# Side-chain requirements of a minibinder for a Spirochaetales GAF domain

## The starting interface

The starting design was a 94-residue minibinder that laid its second and third helices against a GAF domain-containing protein from Spirochaetales. All structures and effects on binding described here were computed, not measured.

Target sequence: MELHNSEGMLEQLAALIRDWDGSVLRRYCHLANASALLAEHLGDINWVGFYLVDDSGQNLMLGPFQGKVACTDIPFSRGVCGLCARTGKSVRVDDVHAFADHIACDSASNSEVVAPLVDAKGRVVGVLDVDSPTLSRFTLEDQKLLDDAAKIISQLLYS

Starting binder sequence: QSREEIIEEKLKEFEEFLQEKKAKGDPDYEKVIEYAANYLPVLQLMFDLFVREEEAGEEELAEATFKEFVKFEVNSMKRAKELVEEAEKEKAAQ

Along binder helix 2, Tyr35 rested on target Asp94, and Asn38 hydrogen-bonded to target Arg92 and Asp94. The binder's Val42, Leu45, Met46 and Leu49 formed a nonpolar stripe over target Val91, Lys89, Leu83, Phe99, Arg86 and Thr87. Target Arg86 also made salt bridges with binder Glu53 and Glu68, and a backbone hydrogen bond with binder Arg52. From helix 3, Lys71, Phe72 and Asn75 covered the target's Ala98, Phe99 and Ala100. Each mutant was made from, and compared with, the best design so far.

## The surroundings of target Arg86

L45P/A64F/E68W was predicted to be strongly deleterious. No reliable pose was found for this mutant, which replaced the binder residues touching target Lys89 and Arg86. Proline could have disrupted helix 2, and two aromatic rings could have crowded helix 3, but these effects were not separable.

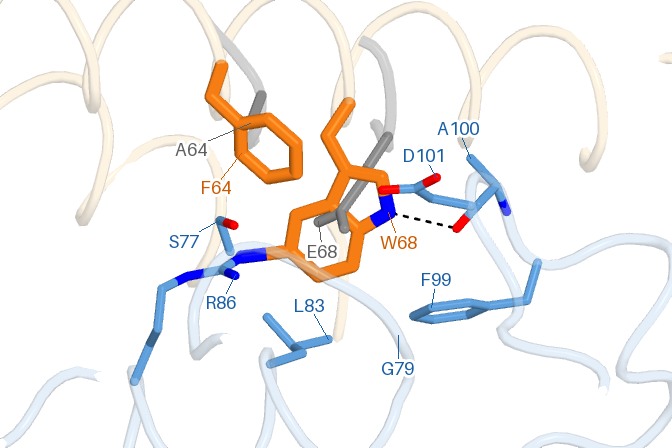
Binder mutations E68W and A64F near target Arg86 and Phe99, with old side chains in gray, new ones in orange and target residues in blue. Throughout, dashed lines are the polar contacts of just the one model drawn; the text follows the consensus of the predictions, so the two can differ.

E53S/L61D/A64S also ranked far worse, and its placement was uncertain. Binder Leu61 and Ala64 had made no stable contacts, whereas Glu53 had paired with target Arg86. Losing that charge was one possible cause, as was the modest helix propensity of serine and aspartate.

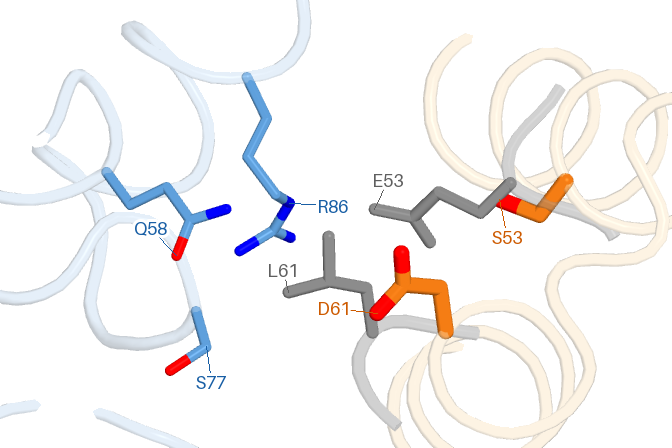
E53S and L61D with target Gln58, Ser77 and Arg86.

With N38S/E53M/K71A, computed binding went down. Binder Ser38 still hydrogen-bonded to target Asp94 but no longer to Arg92, Met53 gave up the Arg86 salt bridge, and Ala71 only grazed target Ala100. Binder Val42 and Arg52 lost their contacts too, losses that apparently outweighed a new contact between binder Tyr39 and target Ala98.

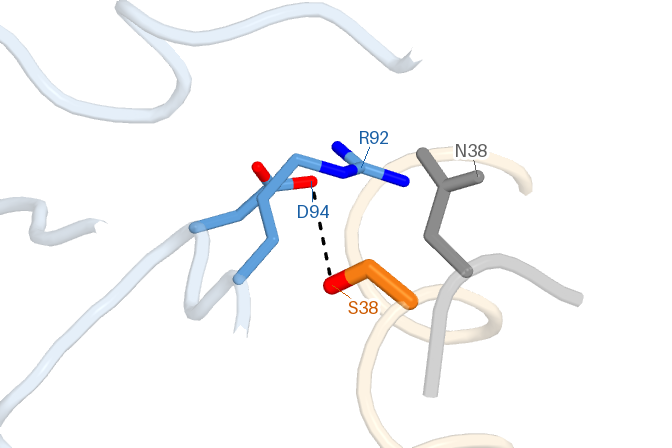
N38S beside target Arg92 and Asp94.

E68D alone was predicted to impair binding. Aspartate kept the charge but, being one methylene shorter, only skimmed target Arg86, Phe99, Ala100 and Asp101. The likely cost was giving up the salt bridge with no firm contact in return.

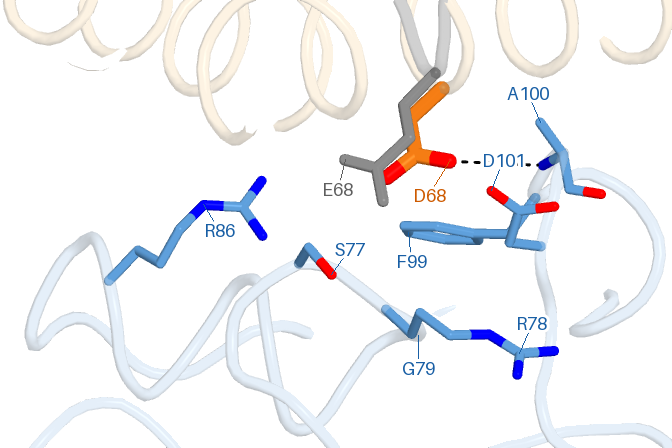
E68D among target Arg86, Phe99, Ala100 and Asp101.

## Binder position 45 and the face of helix 3

Predicted binding was weaker for L45Q. Binder Leu45 had lain against target Lys89, and with glutamine the complex could not be modelled with confidence. Lysine's hydrocarbon stem probably suited a leucine better than a polar amide.

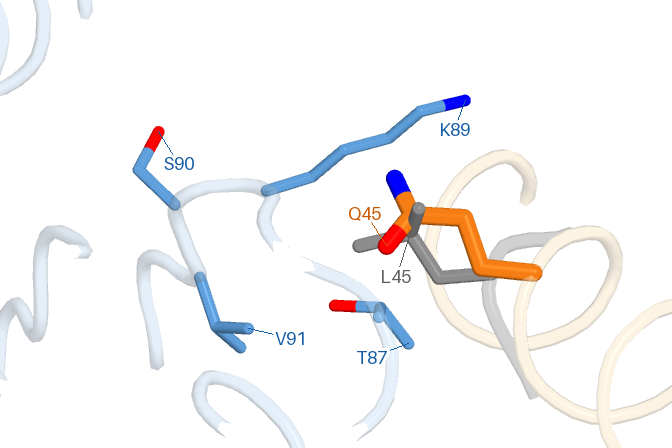
L45Q near target Thr87, Lys89 and Val91.

L45V/E68F/F72Y ranked worse as well, again without a dependable pose. It shortened the binder residue facing target Lys89, removed a partner of Arg86 and added a hydroxyl to the ring covering Ala98 and Phe99. Any of these could have contributed.

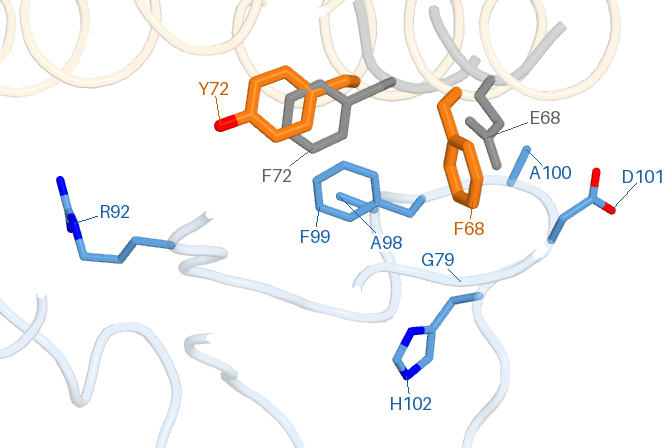
E68F and F72Y near target Ala98, Phe99 and Asp101.

Y29F/L61W/E68L was predicted to be beneficial and became the best design so far. Whereas binder Leu61 had been unengaged, Trp61 spread across target Gln58, Phe76, Ser77 and Arg86. Binder Leu68 traded the salt bridge for nonpolar contact with target Phe99, while loop position 29 stayed clear of the target. Binder Tyr39 additionally engaged target Val93 and the Asp94 backbone. The added buried surface plausibly outweighed the lost ion pair, although no single mutation could be credited.

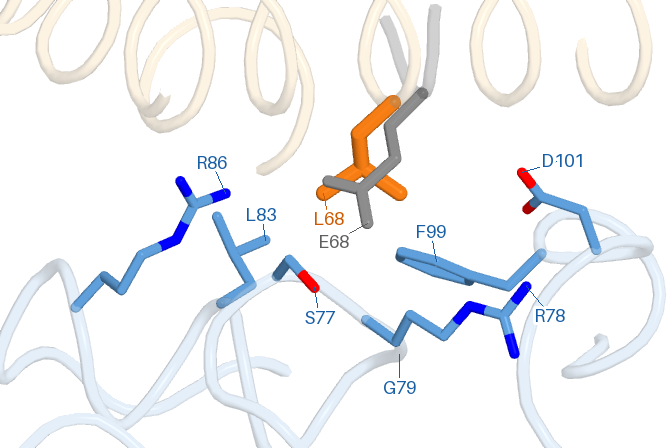
E68L near target Leu83, Arg86 and Phe99.

Computed binding went up with A64E, which was retained. Binder Ala64 had brushed target Ser77 and Arg86, but glutamate formed no lasting contact, and binder Tyr39 lost its hold on target Val93 and Asp94. An acid near Arg86 may have been electrostatically favorable, but the contacts did not explain the gain.

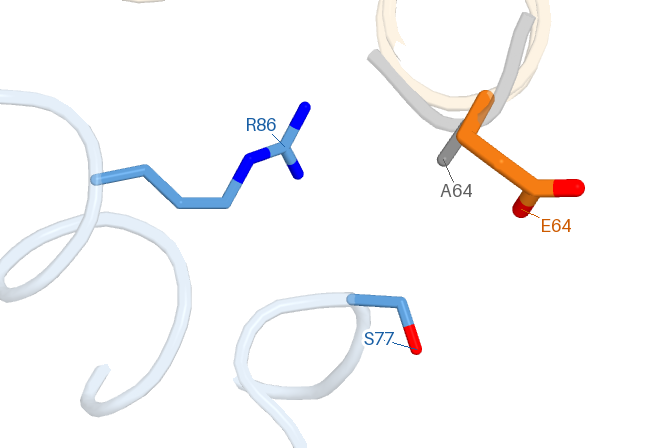
A64E with target Ser77 and Arg86.

## Helix 1 and the length of helix 2

I7M was predicted to be neutral and was not kept. Neither side chain at this helix 1 position reached the target, and renewed contact between binder Tyr39 and target Val93 brought no evident advantage.

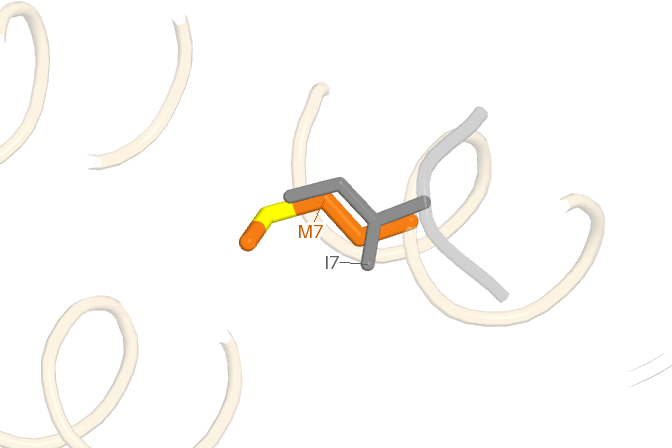
I7M, with no target residue close enough to be drawn.

Y39M ranked better and was carried forward. Binder Tyr39 had by then been resting on target Ala98, whereas methionine only lightly touched Asp94, Asp95 and Ala98. A slimmer, flexible side chain may have fitted this loop more easily, though the contacts themselves showed no gain.

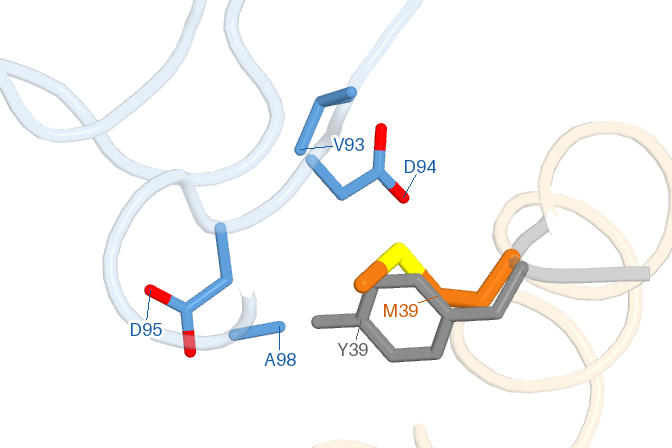
Y39M beside target Val93, Asp94, Asp95 and Ala98.

Predicted binding was much weaker for L45Q/R52P/T65G, which had no trustworthy pose. Binder Leu45 had been nestled against target Leu83, Thr87 and Lys89, while Arg52 and Thr65 had both hydrogen-bonded to target Arg86. L45Q had already ranked worse alone, and helix-destabilizing proline and glycine probably compounded its effect.

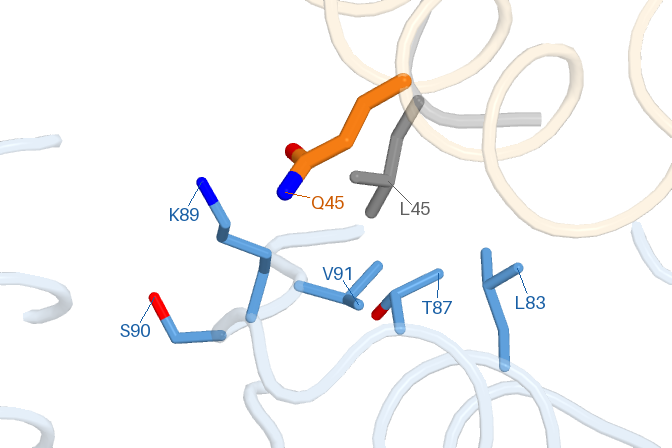
L45Q near target Leu83, Thr87 and Lys89, with the mutant laid onto the earlier design's pose.

Y35F left computed binding essentially unchanged, so tyrosine stayed. Binder Tyr35 had only glanced off target Asp95, and phenylalanine settled against Asp94, suggesting that the hydroxyl mattered little.

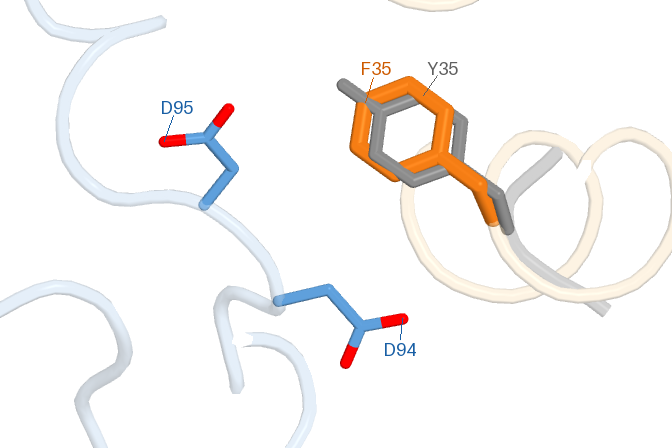
Y35F next to target Asp94 and Asp95.

## Helix 3 and its neighbors on helix 2

L49M/W61P/L68V was predicted to impair binding severely, and no convincing complex emerged. The mutant altered the binder leucine on target Arg86 and Thr87, removed the broad tryptophan contact and shortened the residue on target Phe99. Proline and valine also favor helices less than the residues they replaced, so packing and folding could both have suffered.

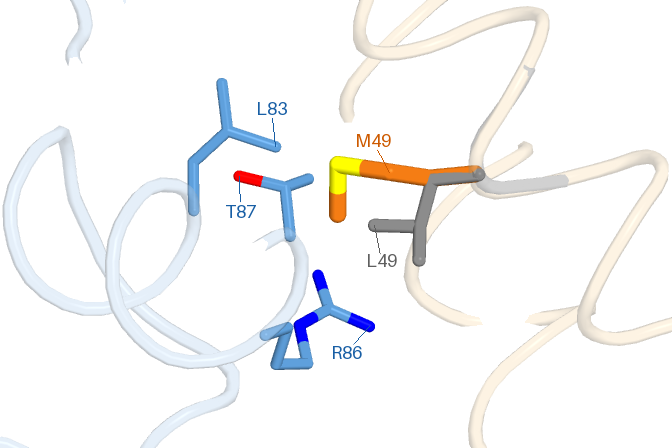
L49M near target Leu83, Arg86 and Thr87, with the mutant superimposed on the earlier design's pose.

R79F lowered computed binding. Binder Arg79 had made only marginal contact with target Asp95. Phenylalanine reached target Leu135, and binder Tyr35 and Met39 gained contacts with target Asp95 and Val93, respectively. These additions did not account for the decline, which may have reflected losing a positive charge near an acidic loop.

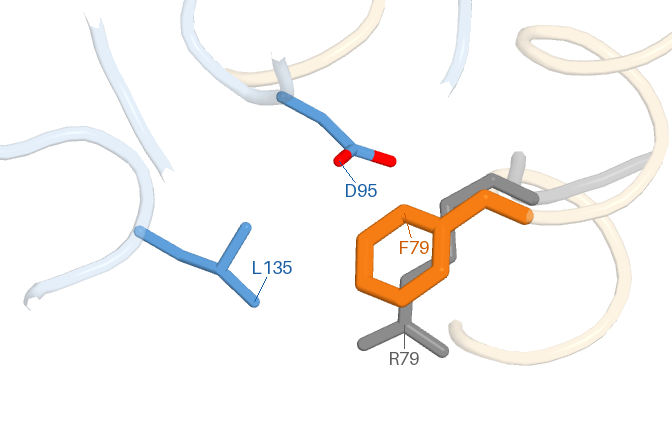
R79F with target Asp95 and Leu135.

F72R ranked far worse. Binder Phe72 had covered target Ala98 and Phe99, and the arginine mutant could not be placed reliably. Burying a charge on this nonpolar patch was presumably costly.

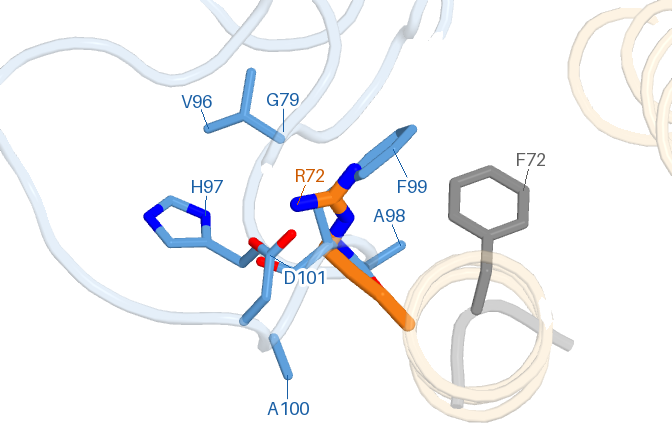
F72R near target Ala98 and Phe99, with the mutant overlaid on the earlier design's pose.

Y35F/F50Y/K71Q was predicted to improve binding, and all three mutations were adopted. Binder Phe35 lay on target Asp94 and Asp95, and Gln71 rested on Ala100, whereas Lys71 had only skirted Ala98. Position 50 remained out of contact, while binder Met39 settled onto target Val93 and Asp94. Since Y35F alone had been neutral, the gain probably involved the other mutations or the combination.

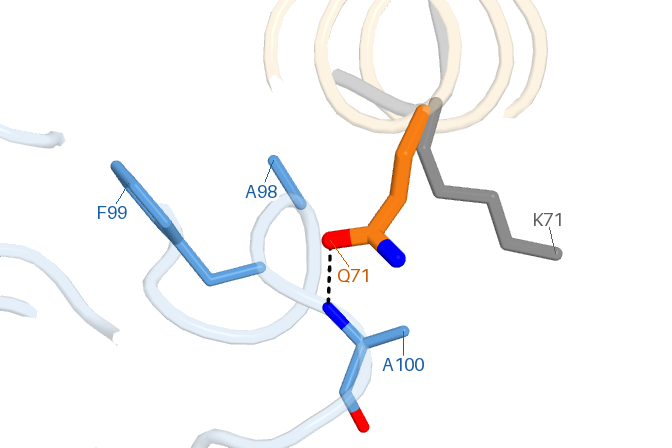
K71Q beside target Ala98, Phe99 and Ala100.

M46Q/E64Q/F72L was predicted to be highly deleterious and left the pose unresolved. Binder Met46 had contacted target Leu83 and Phe99, Phe72 had covered Ala98 and Phe99, and Glu64 had lightly touched Ser77 and Arg86. Weakening both contacts around Phe99 was a plausible cause, though the lost charge may also have counted.

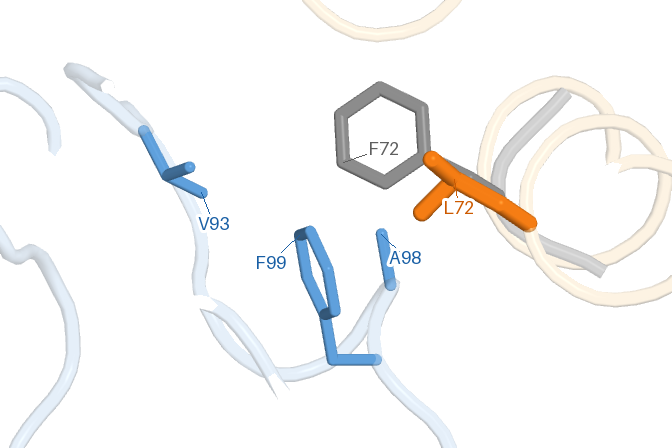
F72L near target Val93, Ala98 and Phe99.

## What the target favored

The best design overall carried Y29F/Y35F/Y39M/F50Y/L61W/A64E/E68L/K71Q. It ranked far better than the start, and its interface was predicted with confidence.

Final binder sequence: QSREEIIEEKLKEFEEFLQEKKAKGDPDFEKVIEFAANMLPVLQLMFDLYVREEEAGEEEWAEETFKLFVQFEVNSMKRAKELVEEAEKEKAAQ

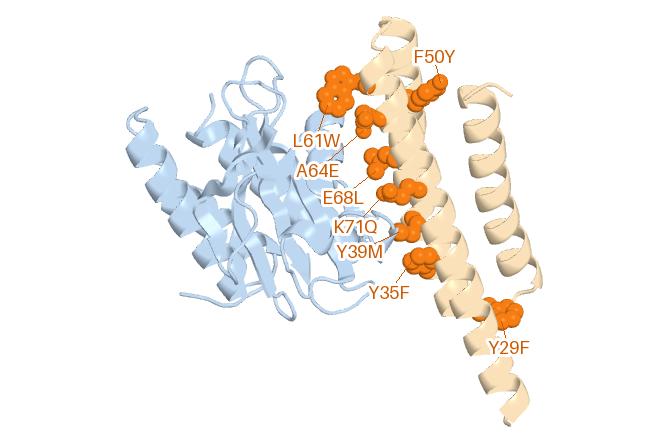
The final complex, with the target in pale blue, the binder in pale orange and side chains differing from the start as orange spheres.

The predictions favored a nonpolar center, with binder Val42, Leu45, Met46 and Leu49 over target Val91, Lys89, Leu83 and Thr87, and binder Met46, Leu68 and Phe72 around target Phe99. Single mutations most directly supported leucine at 45 and phenylalanine at 72. Target Arg86 was held by a mixed set of binder residues: an acid at 53, hydrogen bonds from Arg52, Thr65 and the Trp61 backbone, and packing from Leu49 and the large Trp61 ring.

At the margins, the favored binder had an aromatic residue at 35, methionine at 39 and glutamate at 64. Its amides Asn38, Gln71 and Asn75 met target Arg92 and Asp94, Ala100, and Ala98, respectively, although none was tested alone.

The predictions argued against glutamine at binder position 45, arginine at 72, aspartate at 68 and phenylalanine in place of Arg79. Proline or glycine within the binding helices was also disfavored, though only ever tested alongside other mutations.